Researcher: The target is a DUF3168 domain-containing protein from Alcaligenaceae.

Target sequence: MLLIDVRNWVVAALPADYLAMFSWVESSRPEDATSRYCIVQQTGGAGPVVETRYPRFRVVLLGKRNERSDAQKIMEDIDALLQTAMGDAVPCGAASIRAITEPVGPGFTTENRAWAQVDFEIII

Starting minibinder: SEERREELREMLMEMYEEYKRNGYTPEEYMRQVMQFIRDFFSTDEEREEAMRMFMEMMAELAREEQNQ

Computed backbone of the complex, before any changes:
């Protein structure tokens, strides 16, 4: 499934600090307070767009809860992801991947997690 | 289709195993999957089908845990 292949590509491009997710709902788990996340979402819905040759994905990086200083790392790591998209590595089953936005961020959630996001388009 | 249904089931199982490895409780996993279903599908019909599959899968996992 292409979403999983994109997740694997993203995880390979990031430091090992991130837990991969496909959605995000803040929880009360103690582990969530000190964990960082990469959220991989397919944009444009799952309907007919899922079967096009140009599917789109959003990657959101989240820093630790109540640690606004994580913003520097988050912005550095999303830039590294962008640089990986400029190279030769592509998700399994894809002919190419490219960023279609500049990175957006840093922002902060209500739990004071730093976040950044970038959107990609894949040719399959 | 049956092929699309099986692909979704495989993805939900991979999510379950990854979240369980990361220490998520079943309740926390359910919240994340419910949000995923809302985000991933664009029609209520697709969301309802995905929810039925997910709930069936969770019931199956619960029965297996009781039998251990």
């Amino acid at each position: 499934m292409l979403l999983i292949d994109v997740r694997n590509w993203v995880v390979a491009a990031l430091p090992a600090d991130y837990l991969a997710m496909f959605s995000w709902v803040e929880s009360s788990r103690p582990e969530d307070a000190t964990s960082r996340y990469c959220i991989v979402q397919q944009t444009g819905g799952a309907g007919p767009v899922v079967e096009t040759r140009y599917p789109r994905f959003r990657v959101v990086l989240l820093g630790k809860r109540n640690e606004r200083s994580d913003a520097q790392k988050i912005m550095e790591d999303i830039d590294a992801l962008l640089q990986t998209a400029m190279g030769d590595a592509v998700p399994c089953g894809a002919a190419s991947i490219r960023a279609i936005t500049e990175p957006v961020g840093p922002g902060f959630t209500t739990e004071n997690r730093a976040w950044a996001q970038v959107d990609f388009e894949i040719i399959i | 289709s049956e092929e699309r249904r099986e692909e979704l089931r495989e993805m939900l199982m991979e999510m379950y195993e990854e979240y369980k490895r990361n220490g998520y409780t079943p309740e926390e996993y359910m919240r994340q999957v419910m949000q995923f279903i809302r985000d991933f599908f664009s029609t209520d019909e697709e969301r309802e089908e995905a929810m039925r599959m997910f709930m069936e899968m969770m019931a199956e996992l619960a029965r297996e845990e009781q039998n251990q």

Modeller: Every structure here, and every gain, loss or tie in binding, is a computed estimate rather than a measurement.

Researcher: The first round is M11I, in the binder's first helix. The starting design has no reliable placement, so M11's partners are unknown. Is the predicted effect enhancing, neutral or detrimental?

Modeller: Enhancing, and this becomes the working design. I11 nestles against target M1, L3, I4 and F22. Its branched, less flexible side chain probably fits that hydrophobic patch better than methionine.

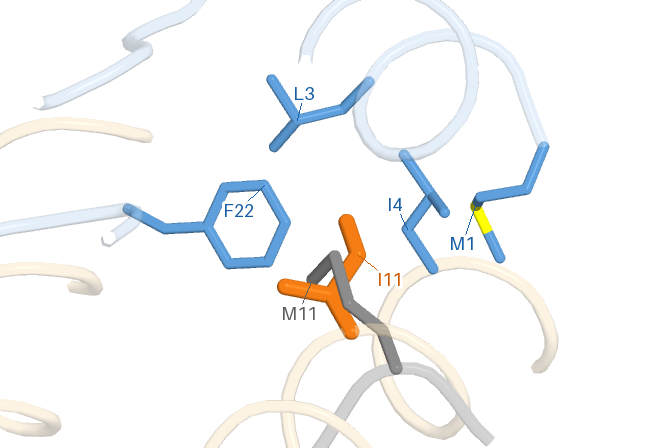
M11I beside target M1, L3, I4 and F22, with the old side chain gray, the new one orange and target residues blue. Throughout, dashed lines are the polar contacts of just the one model drawn; a bond that most other predictions lack is treated as absent in the text.

Researcher: What would you expect from R4N+E28I? R4, in helix 1, grazes target A46, while E28, in helix 2, leans on target R29.

Modeller: Expect roughly unchanged binding, so neither is kept. N4 has no lasting partner, and I28 meets target S27 and R29. Binder E18 gains a salt bridge to target R7, but binder Q32 loses its hold on target S23, W24 and V25, which may cancel the gain.

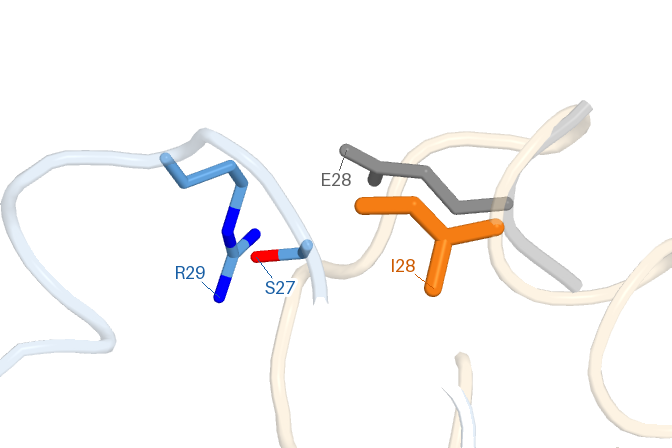
E28I with target S27 and R29.

Researcher: Choose a label for F40M: beneficial, detrimental or neutral. F40, in helix 2, only brushes target L3, Q42 and A46.

Modeller: Neutral in the prediction, so F40 stays. M40 settles against target Q42 and P48, apparently an even trade between sizeable hydrophobic side chains.

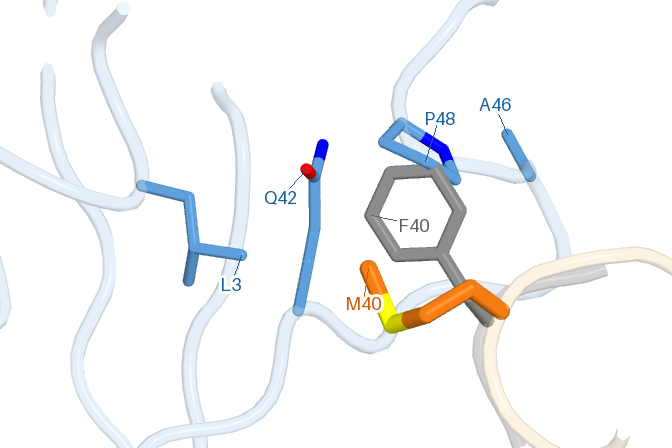
F40M with target L3, Q42, A46 and P48.

Researcher: Tell me what M15S+Y19M does to affinity. In helix 1, M15 rests on target F22 and Y19 on target M21.

Modeller: It lowers predicted affinity and is dropped. The binder no longer has a dependable placement. Losing both methionine's reach and tyrosine's ring probably uncovers hydrophobic target surface, though I can't divide the blame.

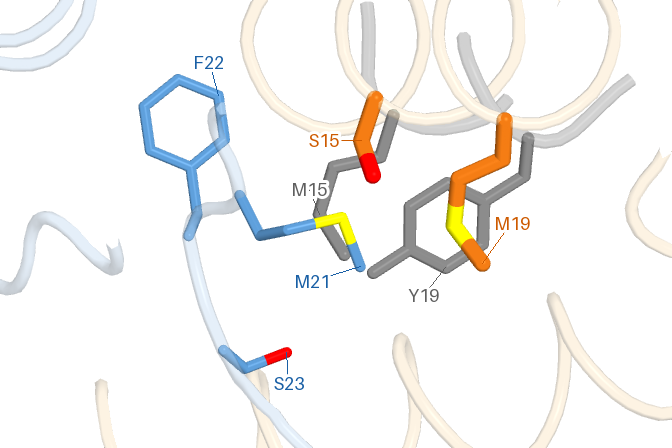
M15S+Y19M with target M21, F22 and S23.

Researcher: How does I11V+Y19W alter binding? I11 sits in the target's M1, L3, I4 and F22 patch, and Y19 lies against target M21.

Modeller: It erodes predicted binding, so we discard it. Again the placement becomes uncertain. Valine may underfill the patch, tryptophan may crowd its neighbours, or both.

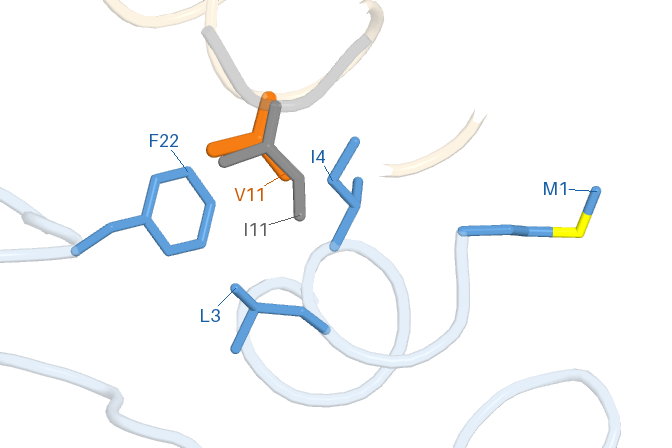
I11V with target M1, L3, I4 and F22.

Researcher: Would N22L bind any differently from the working design? N22, late in helix 1, hydrogen-bonds through its backbone to target R29.

Modeller: Yes, more strongly in the model, and it is adopted. The backbone bond survives, while hydrogen bonds from binder G23 to target R29 and binder Q32 to target S23 disappear. The contacts don't explain the gain; leucine may favor the helix, or suit nearby target L19 and M21.

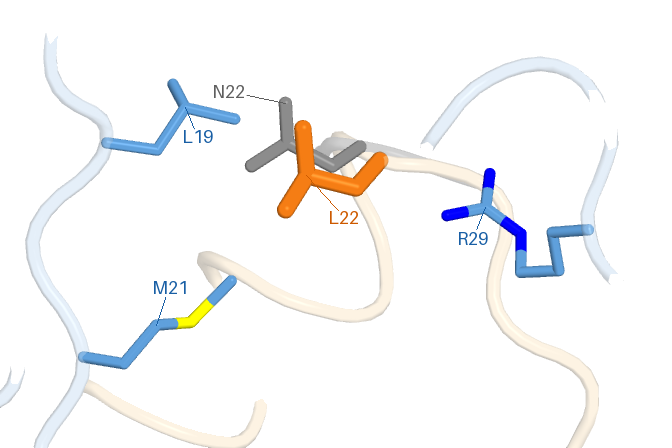
N22L with target L19, M21 and R29.

Researcher: How would you classify F40I? In the working design, F40 lies against target Q42.

Modeller: Detrimental, by prediction, so it is set aside. I40 only skims target Q42, G47 and P48. Since methionine is tolerated, the problem is probably isoleucine's shorter reach or branching rather than the missing ring.

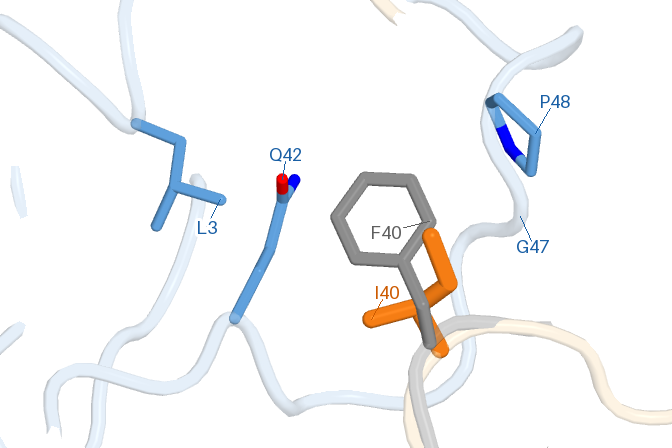
F40I with target L3, Q42, G47 and P48.

Researcher: What should I expect from L22V? L22 has that backbone bond to target R29.

Modeller: Expect weaker binding; leucine stays. V22 keeps the bond, binder E14 comes against target R7, and binder Q32 regains its bond to target S23. Those contacts don't account for the loss, but valine is shorter and generally less comfortable in a helix.

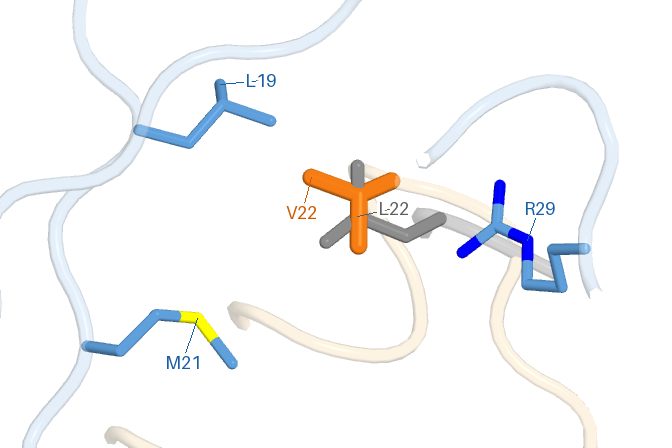
L22V with target L19, M21 and R29.

Researcher: Which label fits F36L? F36, in helix 2, touches target L3 and F22.

Modeller: Detrimental, with a large predicted loss, so it is rejected. L36 reaches target F22 but no longer L3. Hydrogen bonds from binder R4, Y24 and Q32 to target Q42, D32 and S23, respectively, don't compensate. The broad ring seems necessary to span the patch.

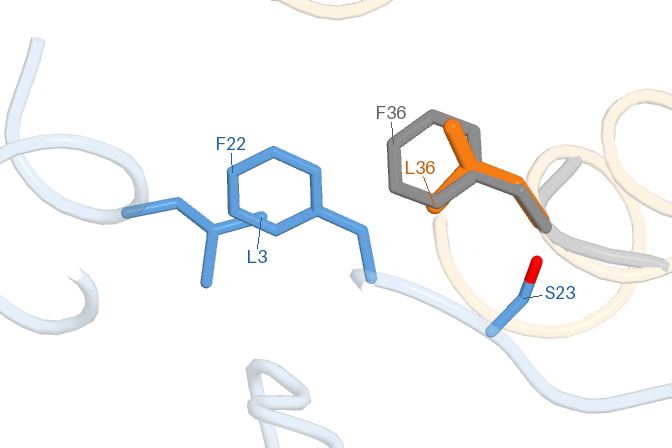
F36L with target L3, F22 and S23.

Researcher: What does I11R+E14I+E46L do to affinity? I11 occupies the hydrophobic patch, E14 touches target I4 and forms a salt bridge with target R7, and E46, in helix 3, has no regular partner.

Modeller: It sharply lowers predicted affinity, and none is kept. No trustworthy placement remains. Putting a charge into the patch while removing a salt bridge is a plausible cause, although no change is isolated.

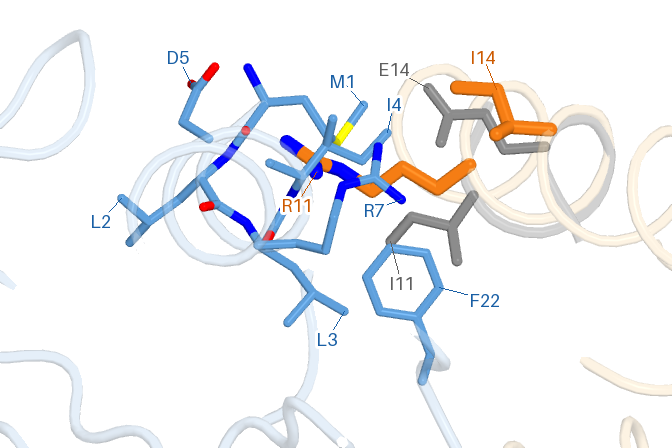
I11R+E14I laid onto the earlier design's pose, with target M1, L2, L3, I4, D5, R7 and F22.

Researcher: Briefly, how does R4M+R31M+F36L affect binding? R4 grazes target V49 and E51, R31 in helix 2 brushes target V25 and S27, and F36 spans target L3 and F22.

Modeller: It weakens predicted binding, so the working design stands. M4 meets target A46, M31 just reaches target V25, and L36 again misses target L3. The loss is smaller than with F36L alone, so the methionines together may offset some damage.

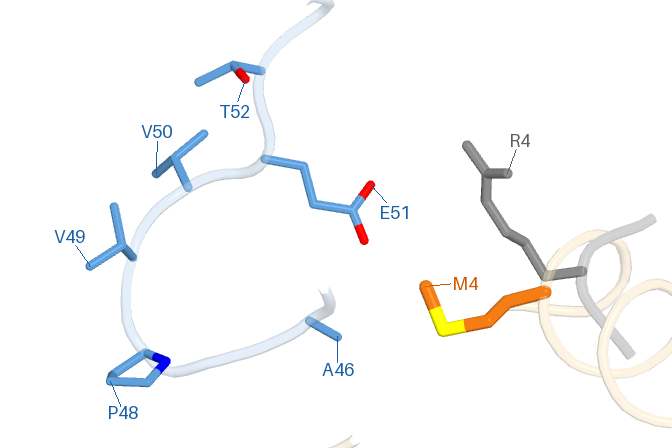
R4M with target A46, P48, V49, V50, E51 and T52.

Researcher: Would L22K bind any differently? It replaces the leucine whose backbone bonds to target R29.

Modeller: Yes, more weakly in the model, and it is not adopted. K22 lies along target L19 and hydrogen-bonds to the backbone of target A20, but the R29 bond is gone. A positive charge may be unwelcome near that arginine.

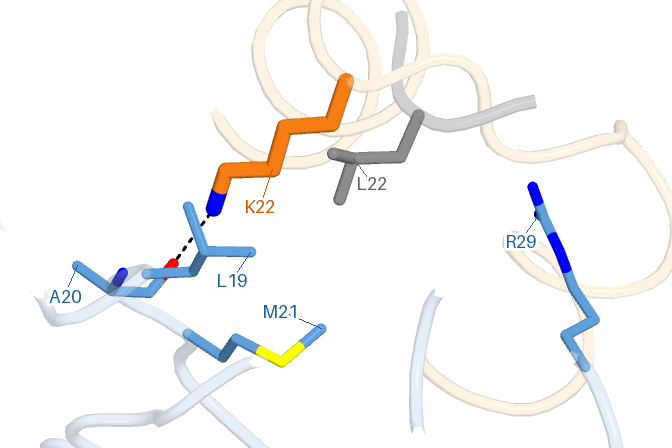
L22K with target L19, A20, M21 and R29.

Researcher: Classify R4M+M34E. R4 has only glancing contact with target V49 and E51, and M34, in helix 2, has no consistent contact.

Modeller: Enhancing, as predicted, and both carry forward. M4 rests against target P48, while E34 remains clear of the target. Methionine may suit the proline's nonpolar ring, and glutamate may suit an exposed helix face; either could be responsible.

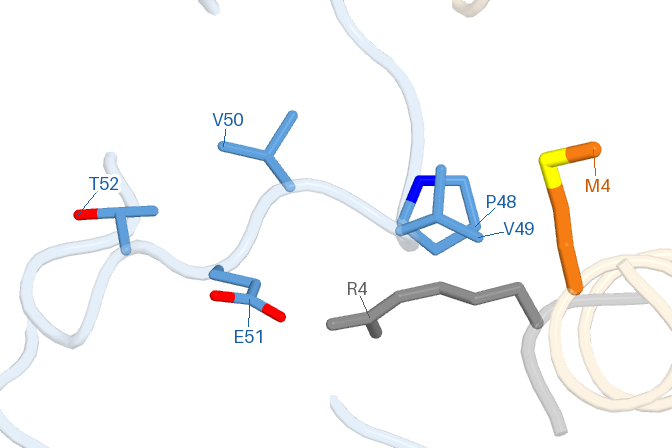
R4M with target P48, V49, V50, E51 and T52.

Researcher: What would you expect from Q32M+Q35N+F40R, all in helix 2? Q32 touches target W24 and V25 and hydrogen-bonds with S23 and V25. Q35 leans on target S23 and V25, and F40 on target L3, Q42 and P48.

Modeller: Expect stronger binding; all three join the working design. M32 lies across target M21, S23, W24 and V25, keeping its backbone bond to S23. N35 only skims that loop, and R40 hydrogen-bonds to target Q42.

Nearby, binder Y19 bonds to the backbone of target F22 and binder Y24 meets target M21 and S27, while binder E14 leaves target I4 and binder E28 loses its salt bridge to target R29. Better hydrophobic coverage and a polar partner for Q42 may explain the gain, but the credit belongs to the set.

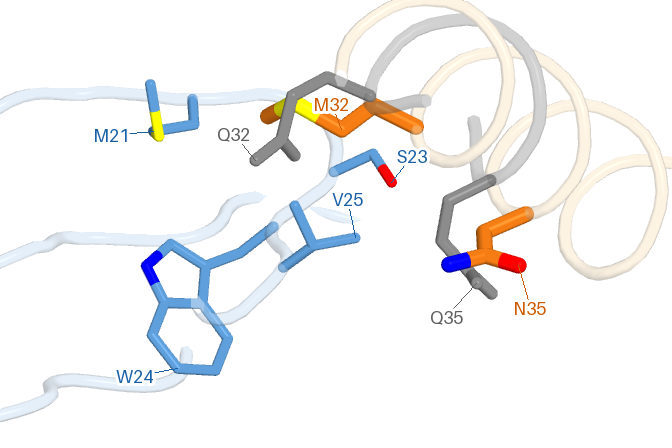
Q32M+Q35N with target M21, S23, W24 and V25.

Researcher: Pick a label for L8G+Y16H+R31Q. L8 and Y16, in helix 1, have no persistent target contacts, and R31 rests on target V25.

Modeller: Detrimental, heavily so in the prediction, and it is discarded. G8 and H16 stay off the target and Q31 still touches V25. Binder E7 gains target L3, but binder F36 loses it, and binder R40 loses target Q42. Glycine, and the loss of bulky side chains, may loosen the helices that position these residues.

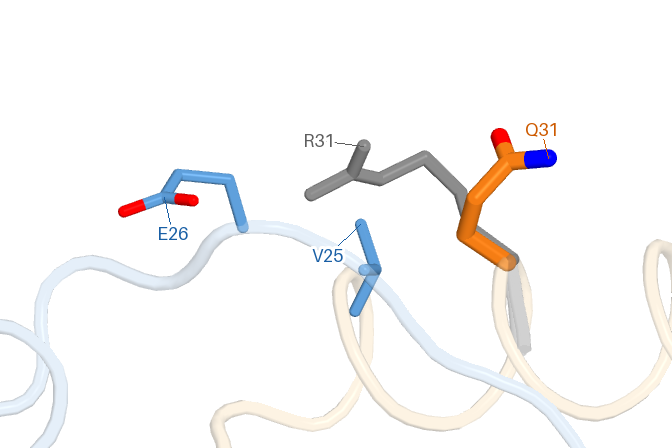
R31Q with target V25 and E26.

Researcher: Tell me what S42G+M53S does to affinity. S42, in the loop after helix 2, and M53, in helix 3, both lack stable target contacts.

Modeller: It leaves predicted affinity about the same, so neither is kept. G42 just brushes target G45 and S53 has no partner, consistent with both lying outside the main interface.

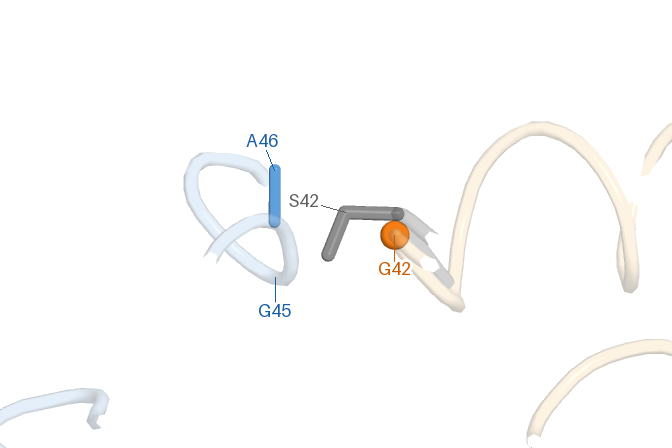
S42G with target G45 and A46.

Researcher: How does L22Y alter binding? L22 now rests against target L19, as well as bonding to target R29.

Modeller: It erodes predicted binding, so leucine remains. Y22 preserves both contacts, but binder Y19 loses target M21 and F22, and binder E28 replaces R31 against target V25. The larger ring probably displaces its neighbours.

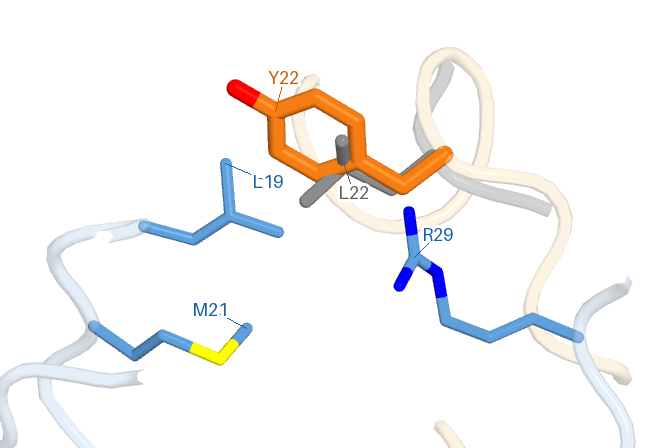
L22Y with target L19, M21 and R29.

Researcher: Which design is best overall?

Modeller: The one carrying R4M+M11I+N22L+Q32M+M34E+Q35N+F40R. It is predicted to bind far better than the start, with a confidently modelled interface.

Final sequence: SEEMREELREILMEMYEEYKRLGYTPEEYMRMVENFIRDRFSTDEEREEAMRMFMEMMAELAREEQNQ

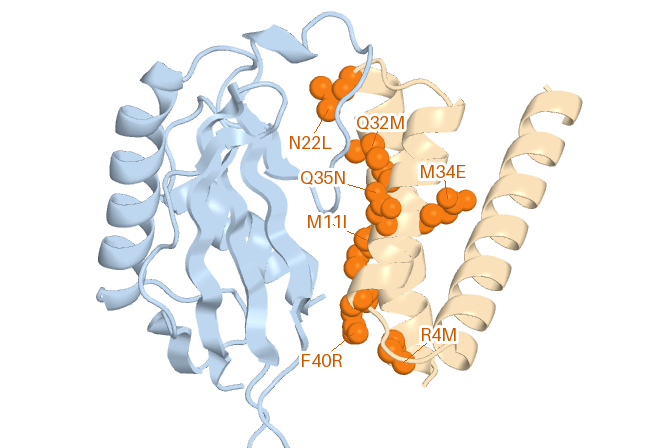
The final complex, with the target pale blue, the binder pale orange and side chains that differ from the start as orange spheres.

Researcher: What does this target want from a binder?

Modeller: The predictions favor hydrophobic coverage of target L3, I4 and F22, with isoleucine at binder position 11 and phenylalanine at 36, joined by M15 against F22. Binder Y19, Y24 and M32 gather around target M21, with M32 extending along the S23 to V25 loop. Position 22 prefers leucine to the polar, smaller, charged and bulkier alternatives.

Polar contacts line the edges: binder E7 with the backbone of target L2, E14 with target R7, E28 with target S28, and R40 with target Q42. Long side chains seem to suit position 40, though the support for R40 and M32 comes only from combined changes.

The predictions argue against leucine at 36 and isoleucine at 40. Less directly, they warn against charge in the hydrophobic patch, trimming the side chains that cover it, and glycine within helix 1. Extra hydrogen bonds do not appear to make up for lost hydrophobic fit.